Target, an NlpC-family cell wall-associated hydrolase from Microbispora: MSALPAAAAPATAPPPASTIIPPEPAATATTPYNREAPLTSTADDSATTKLTKSALQQQKAERAIEVAKKQLGDPYVWGATGPRAFDCSGLVQFAWRKAGVKLPRTTWSMLNAAKKKVSLPHLKPGDLIFTSGGGHVGMYIGHKKVISAPHSGAVVSIDKLDSYWRGSFLTAVRPGV

Starting minibinder: SEELAKEMLKELIASPNFEKFSPEAKEAIRKILAELEKGKKKLSDEFYKNLNKLAKKLKELPINERYDTYDMVQSFKQ

The two are predicted to dock like this:
């Protein structure tokens, strides 16, 4: 006696076997056809390389953001680069170093070394936002939020992009490219 | 530290943005760097006069425009 939901029933239902057959299309994946299949990997090395580099950069940016968020509440101390106190550039340098990207020590060096600037509408998580004519830096963490070590008397904190950071925006750069 | 301050000021002076500072601020920055580059164990009264000039000029900027430079200056005055 099977525990089949005795579908009530009408045993006249065509054998469900006909509905069973479709699961076998998975067998199409097993056919030798795959040897002739148009390359599932395209030969477009340039486009594939760009996607791979972009994905890697995003992974590093996510790591840098994770590291920076762990520093929330750490005091601002001019000249500090961690592990428990930071100035503005020290925070982002520390975070990106933990993500495998070495940044210059000062905001001016970071800005001058950047190969590509990023405009405000094109910010992505991990981008470094420069303000104060290039003398201050924070990291965009997505969702219109910026993490930074702001100044003496403050701690590492998250602020809204649509406040000081938008109003004082000079440029942004994208590490890890 | 004095080494970080030297690095920061050298790069600031080389930056195109240095020209946005007032003439008085630019002069103070150059003099501060020049004394730091001497490497003397004791910083002169002139050094501290130039720090005070720079701090005064930076306070004329909105607080969001004076950040690390102002905090660098304050680190020497404590």
């Amino acid at each position: 006696m099977s525990a089949l939901p005795a579908a009530a029933a009408p045993a006249t239902a065509p054998p469900p076997a006909s509905t069973i057959i479709p699961p076998e299309p998975a067998a199409t994946a097993t056919t030798p056809y795959n040897r002739e299949a148009p390359l599932t990997s395209t030969a477009d090395d340039s486009a594939t390389t760009k996607l791979t580099k972009s994905a890697l950069q995003q992974q590093k940016a996510e790591r840098a953001i994770e590291v920076a968020k762990k520093q929330l509440g750490d005091p601002y101390v001019w000249g500090a680069t961690g592990p428990r106190a930071f100035d503005c550039s020290g925070l982002v340098q520390f975070a990106w170093r933990k993500a495998g990207v070495k940044l210059p020590r000062t905001t001016w060096s970071m800005l001058n070394a950047a190969k590509k600037k990023v405009s405000l509408p094109h910010l992505k998580p991990g981008d470094l936002i420069f303000t104060s004519g290039g003398g201050h830096v924070g990291m965009y963490i997505g969702h219109k939020k910026v993490i930074s070590a702001p100044h003496s008397g403050a701690v590492v904190s998250i602020d809204k992009l649509d406040s000081y950071w938008r109003g004082s925006f000079l440029t942004a750069v994208r590490p890890g490219v | 530290s004095e080494e970080l301050a030297k690095e920061m000021l050298k790069e600031l002076i080389a930056s195109p943005n240095f020209e946005k500072f007032s003439p008085e601020a630019k002069e103070a920055i150059r003099k501060i760097l020049a004394e730091l580059e001497k490497g003397k164990k004791k910083l002169s009264d002139e050094f501290y006069k130039n720090l005070n000039k720079l701090a005064k000029k930076l306070k004329e900027l909105p607080i969001n425009e004076r950040y690390d430079t102002y905090d660098m200056v304050q680190s020497f005055k404590q």

The site on the target spans loops carrying Tyr76, Trp78, Thr106, Ser132 and His151, helices carrying Trp108 and Tyr164, and strands carrying His136 and Asp159. All structures and binding effects here come from calculation, not experiment. Each variant is compared with the template, the best design so far, beginning with a starting binder that has no reliable modelled position on the target.

## Variant 1

Q: What do N17A, Y67M and S75Y do together?

A: Predicted binding is greatly improved, and the binder now docks. Its Ala17, in helix 2, rests against the target's Gly133, and its Tyr75, in helix 5, meets the target's Trp78. Met67, in a binder loop, makes no lasting contact. Pairing aromatic rings plausibly helps, but no single replacement can take the credit. This becomes the template.

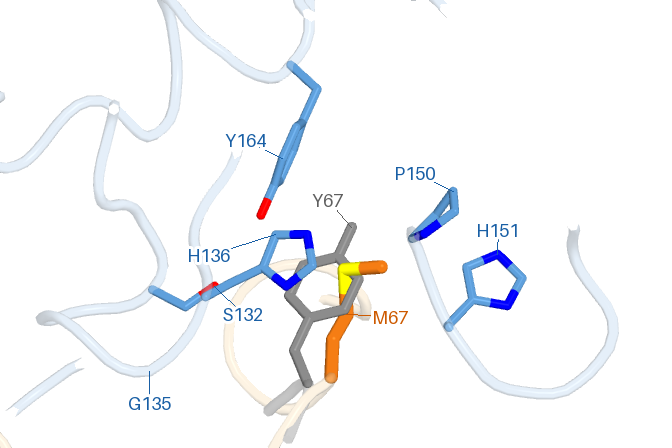
Y67M near the target's Ser132, His136 and Tyr164, with the old side chain gray, the new one orange and target residues blue. Here and below, any dashes link polar atoms that lie close in one sampled model; the description keeps to bonds found in a majority of the models.

## Variant 2

Q: How do R66Y, M67L and M72L fare?

A: They come out far behind in the prediction, with no reliable docking. In the template, the binder's Arg66 and Met67 lack steady contacts, while its Met72 lies against the target's Trp78. Branched leucine may fit that ring less well than flexible methionine, though either loop replacement could be responsible.

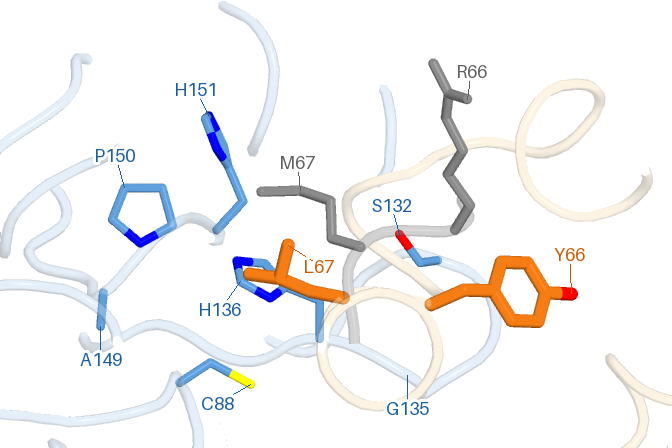
M67L and R66Y laid onto the template's pose, near the target's Ser132, His136 and Pro150.

## Variant 3

Q: What follows from E65Q in the binder's loop?

A: The variant ranks better and is carried forward. The binder's Glu65 only grazes the target's Ser132, and Gln65 grazes Ser132 and Ser168. A negative charge disappears and the binder shifts, but such faint contacts do not explain the gain.

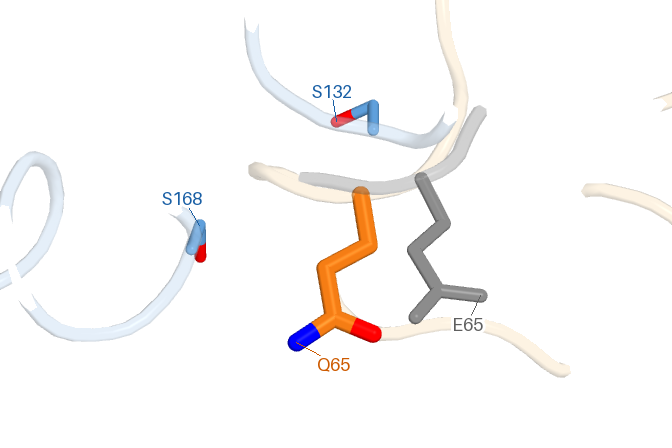
E65Q near the target's Ser132 and Ser168, with the old binder laid onto the new pose.

## Variant 4

Q: What is the effect of T69I in helix 5?

A: It is predicted to be helpful and joins the template. The binder's Thr69 brushes the target's Trp108, whereas Ile69 has no steady partner. The binder's Ile63 and Asn64 also lose contacts with the target's His151 and Tyr164. Isoleucine suits a helix better than threonine, so the benefit may lie within the binder.

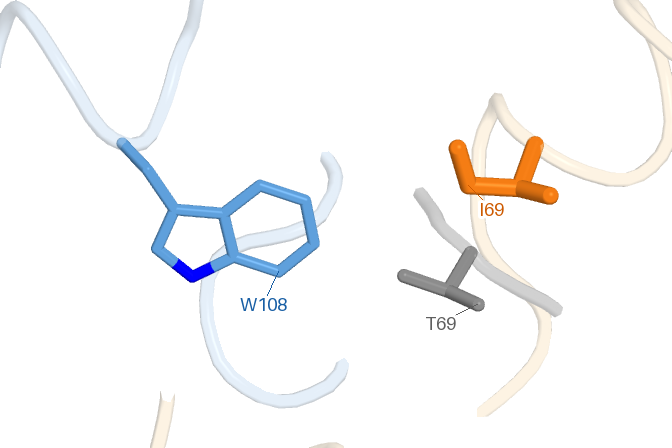
T69I beside the target's Trp108.

## Variant 5

Q: What happens when D71E lengthens an acid in helix 5?

A: The variant ranks worse and is dropped. Both binder acids lie against the target's Tyr76, Trp78 and His151 and hydrogen-bond to its Ser152. Elsewhere, the binder's Ala5 leaves the target's Trp78, and its Glu11 trades hydrogen bonds with the target's Thr106 and Ser109 for one with Asn112. The cost may come from this rearrangement.

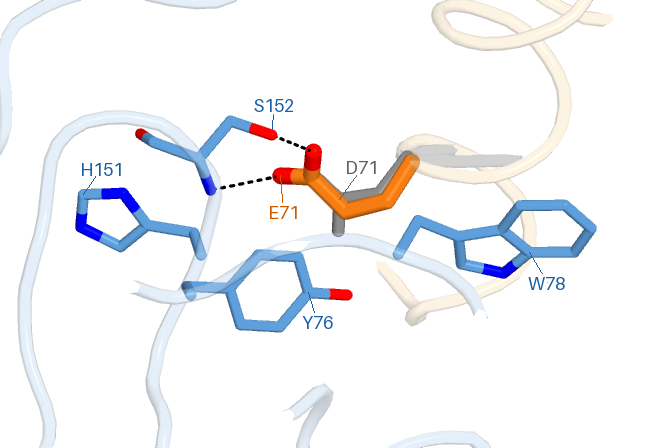
D71E among the target's Tyr76, Trp78, His151 and Ser152, with the old binder laid onto the new pose.

## Variant 6

Q: How does Y75P compare with the template?

A: Predicted binding is sharply reduced. The binder's Tyr75 sits against the target's Trp78, which Pro75 hardly reaches, and the binder's Ala5 and Phe76 lose that ring too. Proline removes an aromatic surface and probably distorts helix 5.

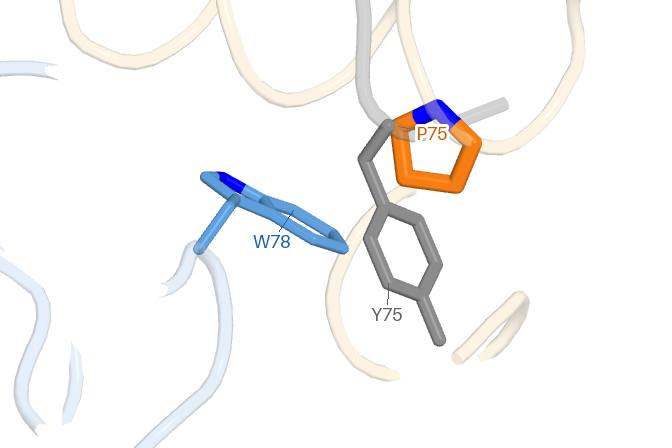
Y75P beside the target's Trp78.

## Variant 7

Q: What does R66Q do in the binder's loop?

A: It is strongly disfavored by the calculation. The binder's Arg66 hydrogen-bonds through backbone to the target's Ser132, while Gln66 merely skims the target's Ala3. The binder shifts, losing contacts with the target's Tyr76, Trp78 and Tyr164. Arginine's length or charge may help position the loop.

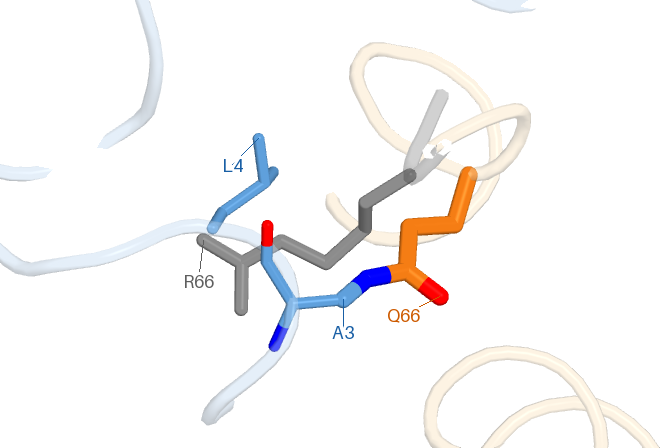
R66Q with the target's Ala3 and Leu4.

## Variant 8

Q: What comes of combining S15G, D68K and D71G?

A: The variant ranks far worse and finds no dependable pose. In the template, the binder's Ser15 touches the target's Trp108, its Asp68 hydrogen-bonds to the target's Tyr76, Gly135 and His136, and its Asp71 bonds to the target's Ser152. Reversing one charge and removing two side chains probably dismantles this network, though the effects cannot be separated.

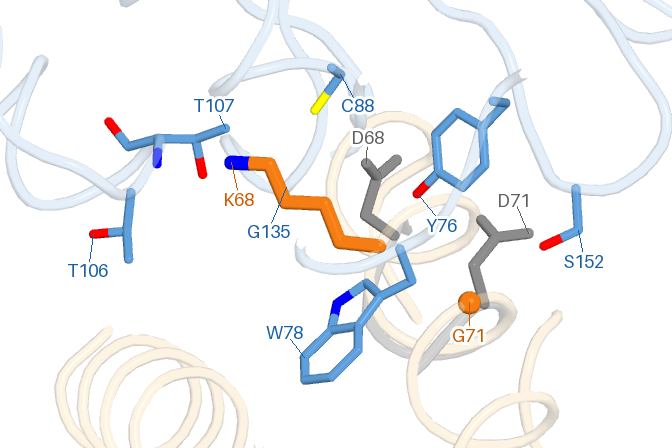
D68K and D71G laid onto the template's pose, near the target's Tyr76, Trp78, Gly135 and Ser152.

## Variant 9

Q: How do E11D, I63T and D71E fare together?

A: They come out ahead in the prediction, and all enter the template. In helix 1, the binder's Asp11 keeps contact with the target's Thr106 and Trp108 but loses Ser109. Binder position 63 has no steady contact before or after, and Glu71 keeps its partners. The binder's Arg66 gains contact with the target's Pro150 and a salt bridge to Asp159, which may explain the gain. D71E ranked worse alone, so context appears to matter.

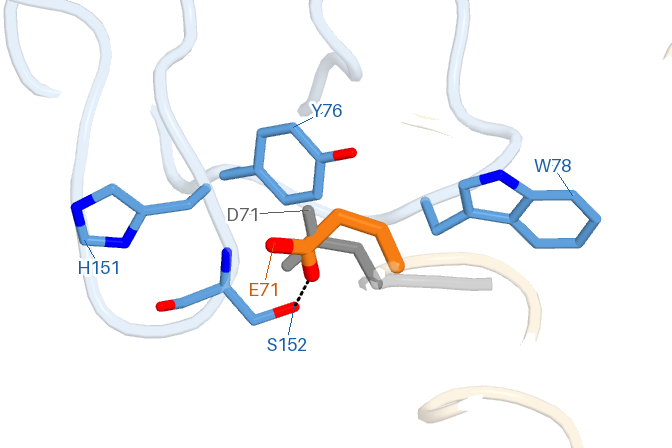
D71E among the target's Tyr76, Trp78, His151 and Ser152.

## Variant 10

Q: What happens when D11E restores the longer acid?

A: Predicted binding is essentially unchanged, and the template keeps Asp11. The binder's Glu11 stays against the target's Trp108, reaches Ser109, and hydrogen-bonds to Asn112 instead of Thr106. This polar patch seems to offer partners for either length.

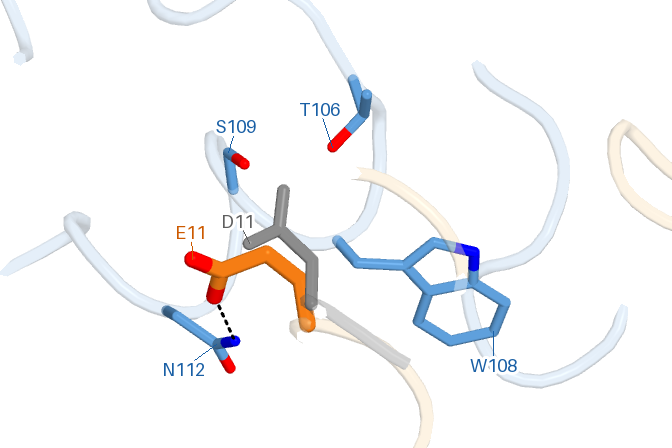
D11E near the target's Thr106, Trp108, Ser109 and Asn112.

## Variant 11

Q: What is the effect of F76M in helix 5?

A: It is predicted to be harmless, but brings no clear gain and is not kept. Although the pose shifts, neither Phe76 nor Met76 of the binder steadily touches the target, which may explain the tolerance.

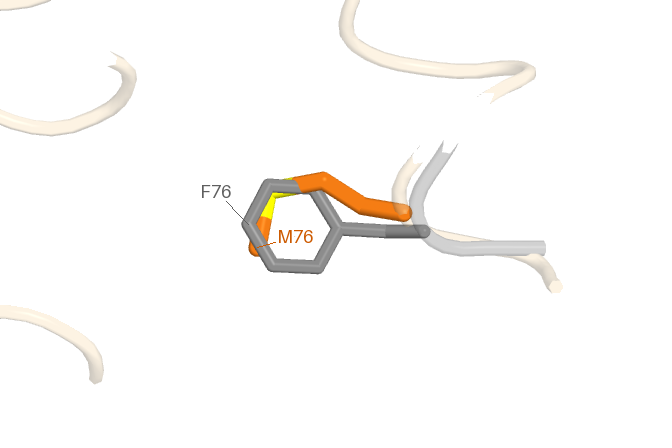
F76M, with the old binder laid onto the new pose and no target residue close enough to draw.

## Variant 12

Q: What does E71D do to this template?

A: Predicted binding is reduced, so Glu71 stays. The binder's Asp71 keeps its bonds to the target's Ser152 and adds one to Tyr76, but loses His151. The binder's Asp68 swaps a hydrogen bond to the target's Thr107 for one to Tyr76 and approaches the target's Asp87, where like charges may repel. The preferred length at 71 seems to depend on the surrounding arrangement.

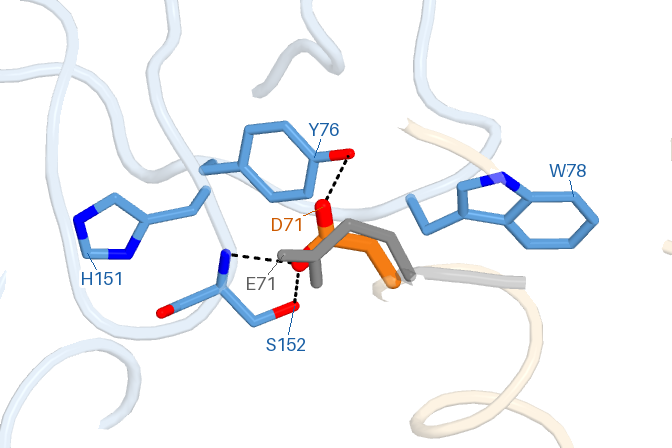
E71D among the target's Tyr76, Trp78, His151 and Ser152.

## Variant 13

Q: How does D68T fare in helix 5?

A: It is predicted to be very harmful, leaving no credible docking. The binder's Asp68 hydrogen-bonds to the target's Thr107 and, through backbone, to Trp78 and Gly135. Neutral, branched threonine probably cannot reproduce that fit.

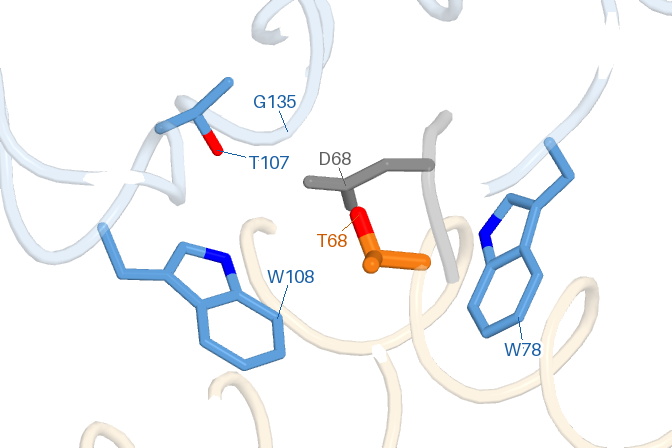
D68T near the target's Trp78, Thr107, Trp108 and Gly135.

## Variant 14

Q: What follows from E2Q, N64L and Q65E?

A: The combination is favored by the calculation and becomes the template. Binder position 2 stays clear of the target, and Leu64 gives up Asn64's faint contact with the target's Tyr164. Where the binder's Gln65 only grazed the target's Ser132 and Tyr164, Glu65 makes backbone hydrogen bonds to both and lies against the tyrosine. The binder's Arg66 exchanges a backbone bond to the target's Ser132 for one to His136. The loop may be better seated, but since E65Q helped earlier, glutamate alone cannot be credited.

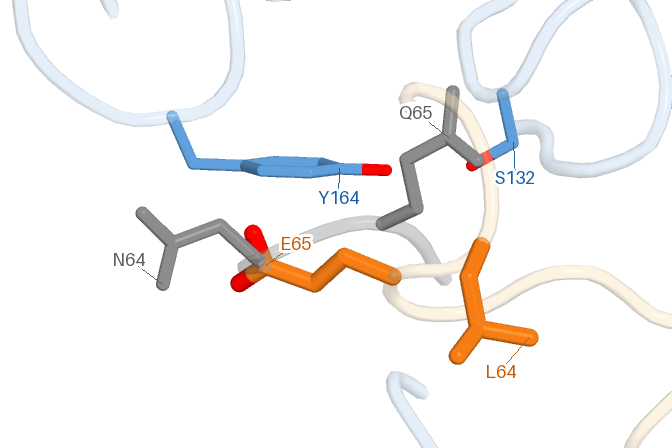
Q65E and N64L near the target's Ser132 and Tyr164.

## Variant 15

Q: How do L4P, P16Y and R66H compare with the template?

A: They rank far worse, and docking becomes uncertain. In the template, the binder's Leu4 lies against the target's Trp78, Gly79 and Arg105, and its Pro16 skims the target's Asn112. Its Arg66 rests on the target's His136, Pro150 and Tyr164 and pairs with Asp159. Proline may disrupt helix 1, and shorter, mostly neutral histidine may miss the salt bridge.

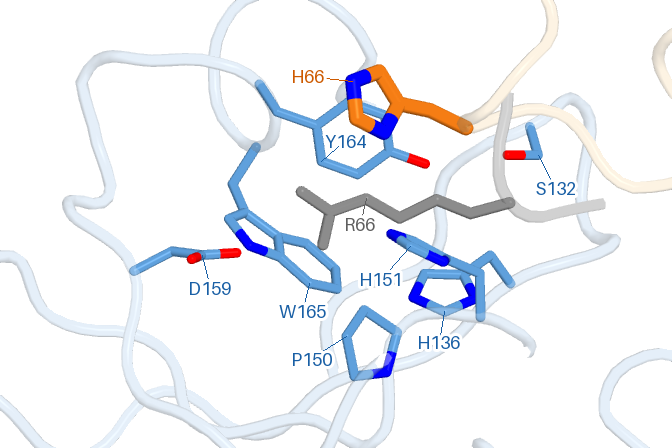
R66H laid onto the template's pose, near the target's His136, Pro150, Asp159 and Tyr164.

## Variant 16

Q: What do A5V, D11E and R66K do together?

A: Predicted binding is greatly reduced, with no trustworthy pose. The binder's Ala5 only brushes the target's Trp78, and D11E was neutral earlier. Valine may crowd that ring, or lysine, despite its charge, may be unable to replace arginine's flat guanidinium group near the target's His136 and Asp159.

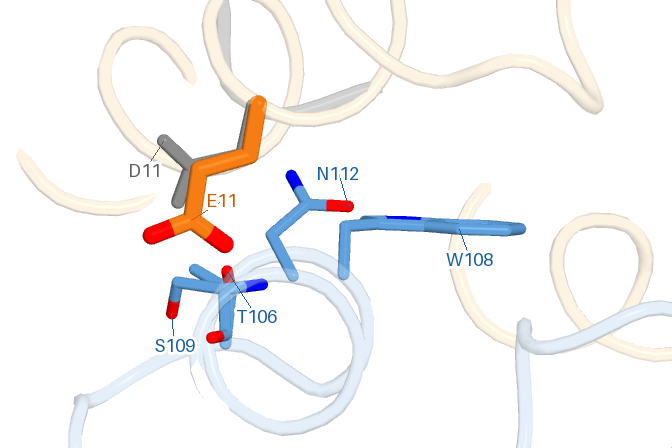
D11E laid onto the template's pose, near the target's Thr106, Trp108, Ser109 and Asn112.

## Variant 17

Q: What comes of E7K, L12I and E71N?

A: The variant comes out behind in the prediction. The binder's Lys7 loses Glu7's contact with the target's Arg105, perhaps through repulsion, but hydrogen-bonds to Ser109. Its Ile12 touches the target's Trp108 as Leu12 does. Its Asn71 keeps most of Glu71's contacts without the charge, while its Thr63 leaves the target's Ser132 and Gly133. No single cause is isolated.

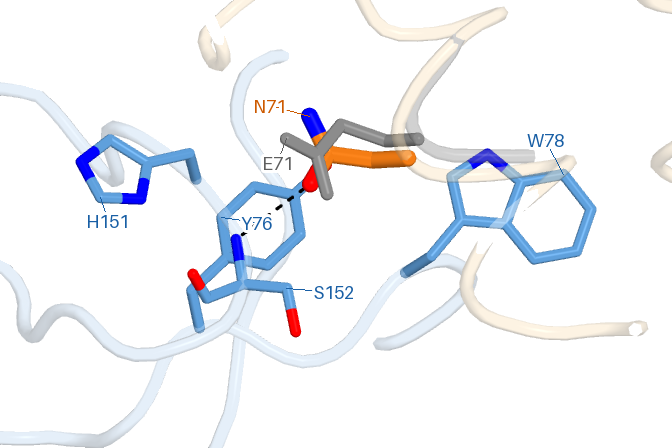
E71N among the target's Tyr76, Trp78, His151 and Ser152.

## What this target wants

The best design overall is variant 14, which ranks far better than the start and has a confidently predicted interface: SQELAKEMLKDLIASPAFEKFSPEAKEAIRKILAELEKGKKKLSDEFYKNLNKLAKKLKELPTLERMDIYEMVQYFKQ

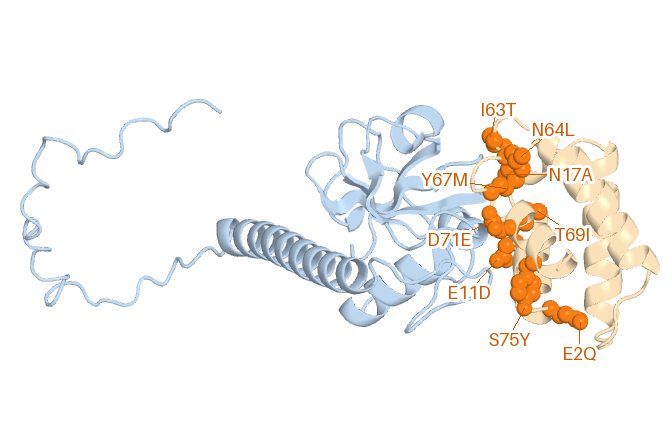
The final complex, with the target pale blue, the binder pale orange and side chains that differ from the start as orange spheres.

The predictions favor hydrophobic cover for the target's two exposed tryptophans. The binder's Leu4, Met8, Met72, Tyr75 and Phe76 surround Trp78, while its Leu12, Ala17 and Ile69 meet Trp108.

The clearest polar preferences are arginine at binder position 66, reaching the target's His136 and Asp159, and aspartate at 68, bonding to the target's Thr107, Trp108 and Gly135. An acid at binder position 71 suits the pocket by the target's His151 and Ser152, with glutamate favored in the later templates. Either acid serves at binder position 11, and the loop around 65 is best modelled with backbone bonds to the target's Ser132 and Tyr164.

The calculations argue against replacing the binder's Arg66 or Asp68, putting proline into its contact helices, or assuming that a replacement behaves alike in every template.